Scientist: What surface does this minibinder cover on its target, a CbrC family protein?

Colleague: Mostly loops, which present aromatic side chains, exposed backbone and several acidic residues. All the structures and binding effects I describe come from computational prediction, not laboratory measurement.

Scientist: The target sequence is: MKDPVTTAELPSFPYHPDPMATGSVVAGDTECLCCGQRRGYVYVGPVYAAADVRAELCPWCIADGCAAERFEAQFTEVTGEAPTSVIRTVEQRTPGFSGWQQERWLTHCGDAAAYLGRVGTEELARYPEAAQNLRATLGETFFASLDADGQPTAYLFRCRVCAGHLAYADFT

The 83-residue binder starts as: GEYKYSERFFMFVSKEQAERARKRFEEFVEEEKKLDPNFKALISIEDKGDKVKVGILYKFNDLEEGLKIFERLIKELLEAANQ

Here is the predicted structure of the unmutated complex.
């Protein structure tokens, strides 16, 4: 059986560089509600919209801003300080990510950070500064329970200016 | 943008109650627009396994107004729960 994802290349997202790896974009033959095309990929993260729009948008219509404009939508919320143009790009032209509580798109060094995906204790060993900050905030027992595929989990970001790593924990 | 602040509120409900929860947020938005025709809010629905995460993202320019919007939202949700 032929995998349709091998015939297309996704748009670039500076603030969400690998949306397939994070699970926000998946392979699928869904007709995009925005452009009407079936390009082999669909965004399955949150959609905050005036209309009832769910996981029926392709990443191309997110990248070019058409989905946000047509449905008065945004896919995430920047919770820190950043220039207005950065905030618009992240909120309206970047795939969001699915969280348990309200998703927080982190900022650092005057820019939004790039979202890298869910991490648990095992993955955080590769990011000692983020791990140290999470241990300090959460305590060792809660930190040890972090699971990339469960709850509690953490969301990993990389500062686009200094290349430092940031993370915060989430659960229901 | 025209709005300085935003806030989000989420409920996790059963699949059977998800459409009703969304309609409650839609009704809230309609009532808020009677107070302020420029009121801006967005609604989200997202499957989360056996539950559905239903949310509202609303925008405002003044922190005190934001608190009053939140108070009215919670009052509406509590009244709906008692019906």

The first step changes binder Arg8 to His, Phe10 to Ser and Ser44 to Tyr. Does that reduce affinity?

Colleague: Yes, predicted affinity falls sharply. Originally all three rest against target Tyr48, and Arg8 forms a salt bridge with target Glu103. The variant has no reliable placement, and no single substitution can be blamed. The starting design remains the incumbent, our best so far.

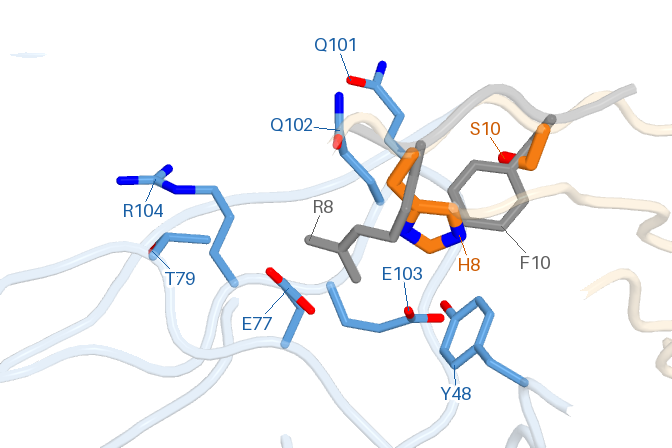
Arg8 to His and Phe10 to Ser, overlaid on the earlier pose near target Tyr48, Gln102 and Glu103, with old side chains gray, new ones orange and target residues blue. Here and below, any dashes link polar atoms that lie close in one sampled model; the text goes by what most predictions agree on, which may be fewer bonds.

Scientist: With Ile43 to Val and Glu46 to Ile, does the binder gain or lose affinity?

Colleague: It is predicted to lose heavily. In the incumbent's second strand, Ile43 pairs backbone to backbone with target Ala49, while Glu46 touches target Pro46 and hydrogen-bonds to target Ser98. Isoleucine's side chain cannot make that bond, which may matter, but the variant's docking is too uncertain to tell.

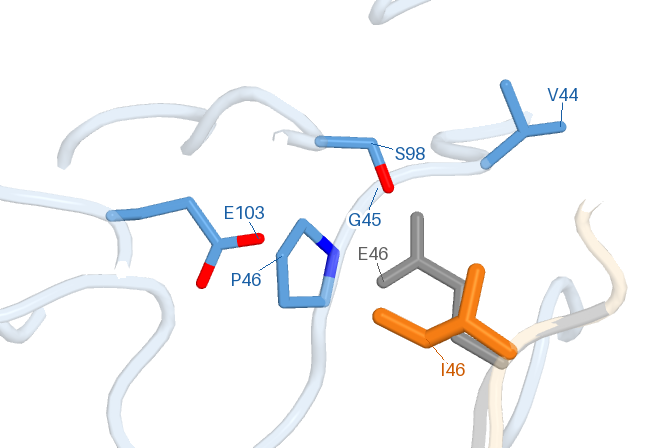
Glu46 to Ile, near target Pro46, Ser98 and Glu103.

Scientist: Give me a call on Leu42 to Phe: keep, cut or indifferent?

Colleague: Cut; modelled binding is far worse. Leu42, on the second strand, nestles against target Tyr48, Ala49 and Gln74. With phenylalanine no convincing complex emerges, suggesting that a rigid ring fits poorly there.

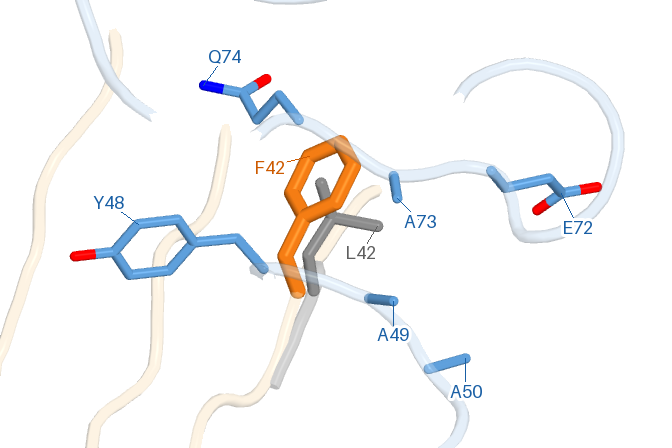
Leu42 to Phe, beside target Tyr48, Ala49 and Gln74.

Scientist: Could Ser6 to Ala, Phe10 to Tyr and Leu42 to Tyr cost the binder some grip?

Colleague: Yes, the predicted grip loosens greatly, leaving no dependable pose. Alanine cannot make Ser6's hydrogen bond to target Glu77, and Phe10 acquires a hydroxyl. Another ring at position 42 is a plausible culprit, though this step doesn't isolate it.

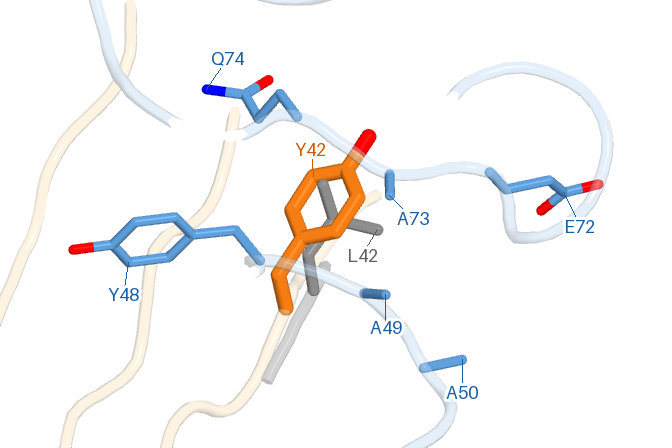
Leu42 to Tyr, beside target Tyr48, Ala49 and Gln74.

Scientist: Do Glu26 to Leu and Ile43 to Glu reduce affinity?

Colleague: No, they raise it in the prediction, making this the incumbent. On the first helix, Glu26 has no lasting contact, whereas leucine grazes target Ala50. Position 43 keeps its backbone bond to target Ala49.

Elsewhere, binder Glu19 gains a salt bridge to target Arg54, and binder Phe9 a backbone hydrogen bond to target Gln102. Binder Arg8 switches its salt bridge from target Glu103 to Glu77 and stops packing against target Tyr48 and Glu77. The interface seems to resettle, but neither substitution can take sole credit.

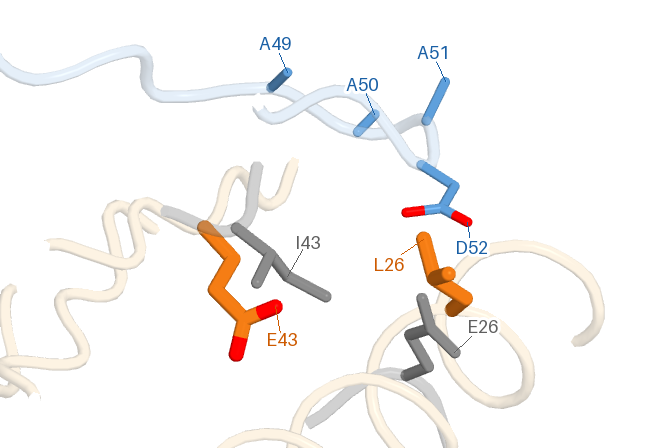
Ile43 to Glu and Glu26 to Leu, near target Ala49, Ala50 and Asp52.

Scientist: Does Lys33 to Arg gain or lose affinity against that incumbent?

Colleague: It gains predicted affinity and is carried forward. Both side chains reach from the first helix to form a salt bridge with target Glu72. Arginine's broad guanidinium group may meet the carboxylate better, though the contacts alone don't explain the gain.

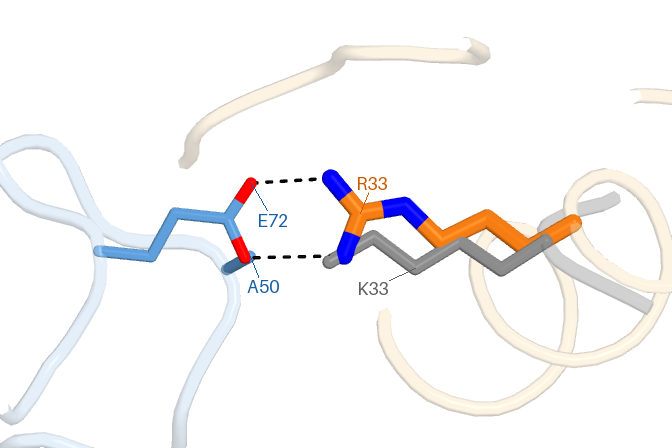
Lys33 to Arg, with target Ala50 and Glu72.

Scientist: What is your call on Ser6 to Arg?

Colleague: Cut; computed binding worsens drastically. Serine on the first strand hydrogen-bonds to target Glu77. Arginine could in principle pair with that acid, yet the variant finds no trustworthy placement. Perhaps it is simply too large.

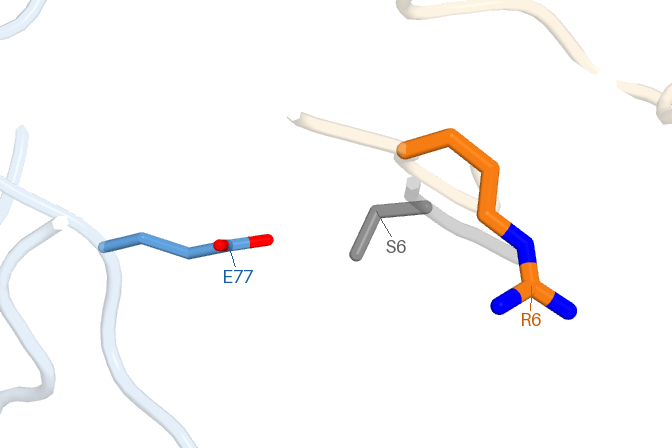
Ser6 to Arg, overlaid on the earlier pose beside target Glu77.

Scientist: Could Ser44 to Tyr alone cost some grip?

Colleague: Yes, the modelled grip loosens greatly. Serine on the second strand sits against target Tyr48, and tyrosine extends that contact to target Pro46 and Val47. But binder Phe12 leaves target Trp100, and binder Glu46 leaves target Pro46. The ring probably earns its contacts by displacing others.

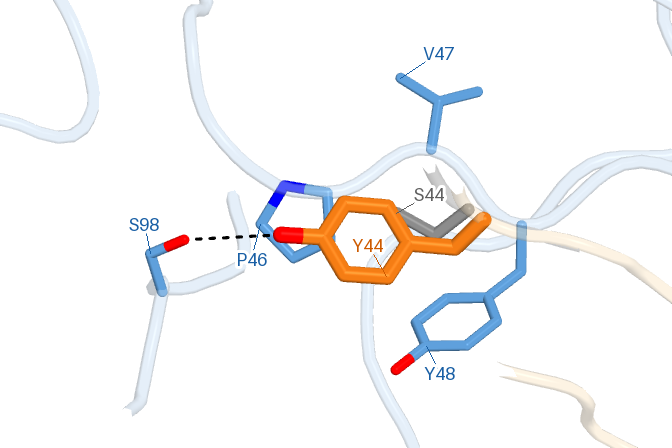
Ser44 to Tyr, near target Pro46, Val47 and Tyr48.

Scientist: Do Arg8 to Thr, Arg22 to Tyr and Leu42 to Phe reduce affinity?

Colleague: Yes, expected affinity drops steeply, and the binding mode becomes uncertain. The incumbent's Arg8 and Arg22 form salt bridges with target Glu77 and Asp52 respectively, which neutral replacements cannot. However, Leu42 to Phe is very damaging alone, so this says little about either arginine.

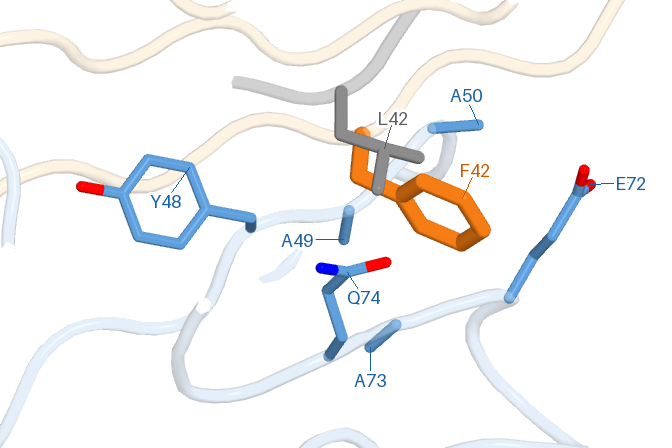
Leu42 to Phe, overlaid on the earlier pose near target Tyr48, Ala49 and Gln74.

Scientist: Does Phe10 to Ser, by itself, gain or lose affinity?

Colleague: Neither; predicted affinity is about the same, and the incumbent stays. Phenylalanine on the first strand lies against target Gln101 and Gln102, and serine still touches the latter. The ring appears dispensable, which points to the other substitutions in the first step.

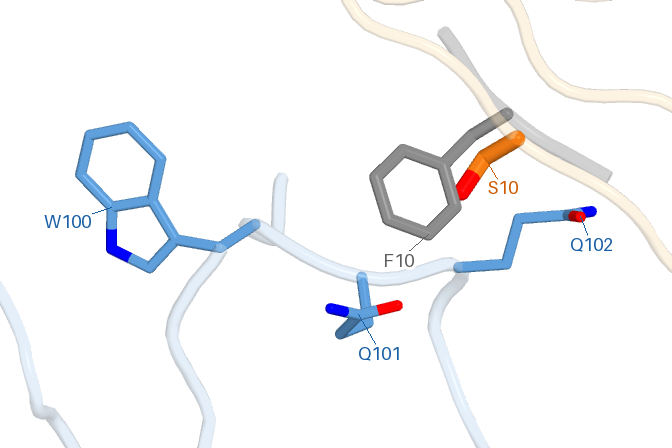
Phe10 to Ser, near target Trp100, Gln101 and Gln102.

Scientist: Keep, cut or indifferent on Glu19 to Ala, Arg33 to Lys and Glu46 to Arg?

Colleague: Cut; modelled binding worsens. Alanine gives up the salt bridge to target Arg54, and lysine only brushes target Glu72. Binder Arg46 trades target Pro46 and Ser98 for contact with target Gly45 and Val47, including a hydrogen bond to the glycine's backbone. Binder Lys48 gains packing against target Trp100 but loses its bond to target Gly99, and binder Phe9 loses its bond to target Gln102. Any of these losses could contribute.

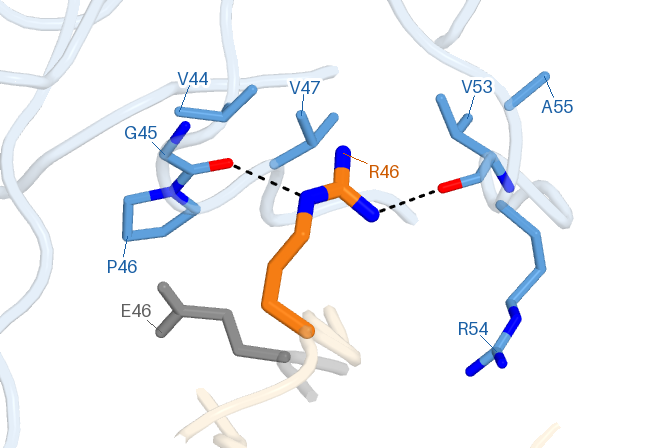
Glu46 to Arg, near target Gly45, Pro46 and Val47.

Scientist: Could Leu57 to Ser cost some grip?

Colleague: Yes, the predicted grip loosens. Leucine on the third strand leans on target Tyr48, Gln74 and Glu77. Serine offers only a hydrogen bond to that glutamate, while binder Arg8 loses its salt bridge there and binder Phe12 leaves target Trp100. The new bond apparently cannot repay those losses.

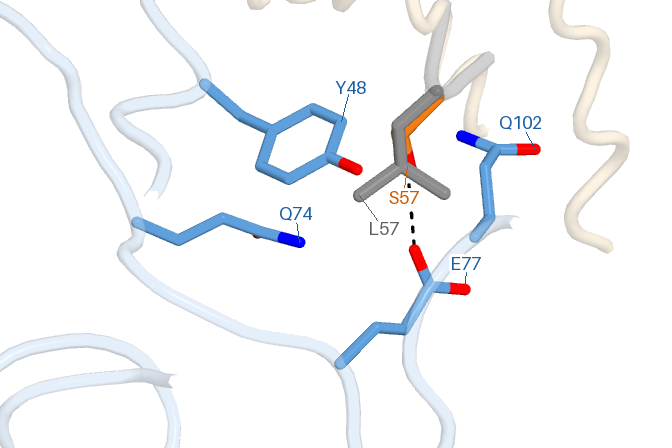
Leu57 to Ser, near target Tyr48, Gln74 and Glu77.

Scientist: Do Phe25 to His, Glu43 to Met and Ser44 to Ala reduce affinity?

Colleague: No, computed affinity rises, and all three enter the incumbent. On the first helix, Phe25 skims target Ala49 and Ala50, and histidine only the former. Met43 preserves the backbone pairing, Ala44 still meets target Tyr48, and binder Arg22 loses its packing against target Asp52. Small, nonpolar alanine may suit the tyrosine ring, but the contacts offer no clear explanation.

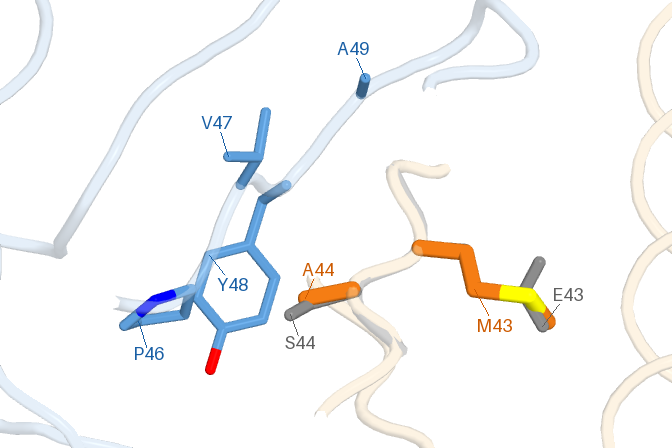
Ser44 to Ala and Glu43 to Met, near target Val47, Tyr48 and Ala49.

Scientist: With Phe10 to His and Leu57 to Thr, is affinity gained or lost?

Colleague: Neither; it is roughly conserved in the prediction, so the incumbent stands. Histidine keeps contact with target Gln101 and adds Gln102. Threonine gives up target Gln74 and hydrogen-bonds to target Glu77, while binder Arg22 and Leu26 gain packing against target Asp52 and Ala51. Unlike serine, threonine still rests on target Tyr48, which may be why it is tolerated.

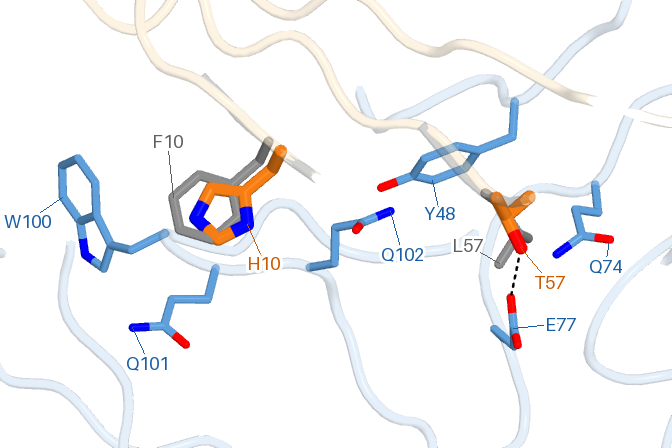
Leu57 to Thr and Phe10 to His, near target Tyr48, Glu77, Gln101 and Gln102.

Scientist: And your call on Ser6 to Thr with Arg22 to Leu?

Colleague: Indifferent; predicted binding is essentially flat, and neither is adopted. Threonine loses the hydrogen bond to target Glu77. Leucine packs against target Asp52, replacing arginine's salt bridge there and its bond to the backbone of target Val53, but it also removes a positive charge near target Arg54. Binder Lys59 switches its salt bridge from target Glu91 to Glu77. The gains and losses may cancel.

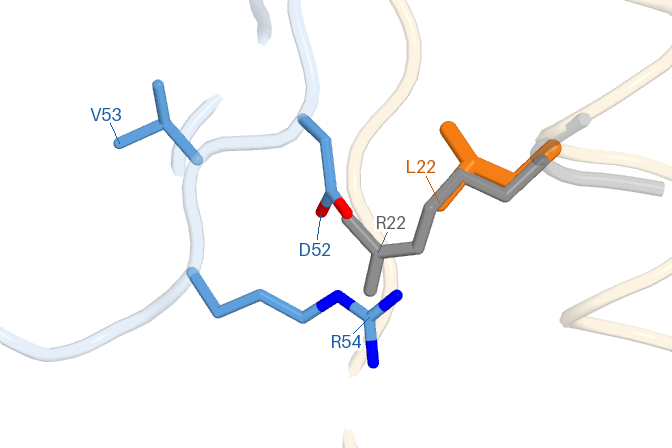
Arg22 to Leu, near target Asp52, Val53 and Arg54.

Scientist: Which design is best overall?

Colleague: The one carrying Phe25 to His, Glu26 to Leu, Lys33 to Arg, Ile43 to Met and Ser44 to Ala. It is predicted to bind far better than the start, with a confidently modelled interface.

Its sequence is: GEYKYSERFFMFVSKEQAERARKRHLEFVEEERKLDPNFKALMAIEDKGDKVKVGILYKFNDLEEGLKIFERLIKELLEAANQ

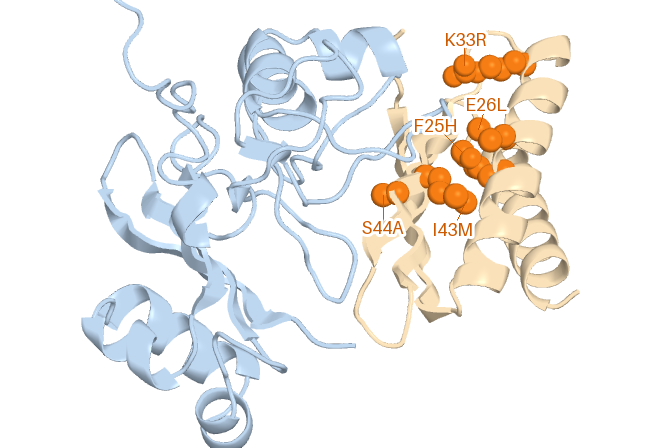
The whole final complex, with the target pale blue, the binder pale orange and side chains that differ from the start as orange spheres.

Scientist: So what does this target want from a binder?

Colleague: The predictions favor a strand that pairs with target Ala49 through the backbone of binder position 43, where several side chains serve. Around target Tyr48, they favor leucine at binder position 42, something small at 44, and leucine or possibly threonine at 57.

Among charged residues, they favor arginine at 33, facing target Glu72. The best design also pairs binder Arg8 with target Glu77, binder Glu19 with target Arg54 and binder Glu46 with target Ser98, though none of those is varied alone. Binder positions 10 and 22 appear more forgiving. The predictions argue against aromatic rings at 42 or 44, arginine at 6, where small side chains fit, and shrinking 57 to serine.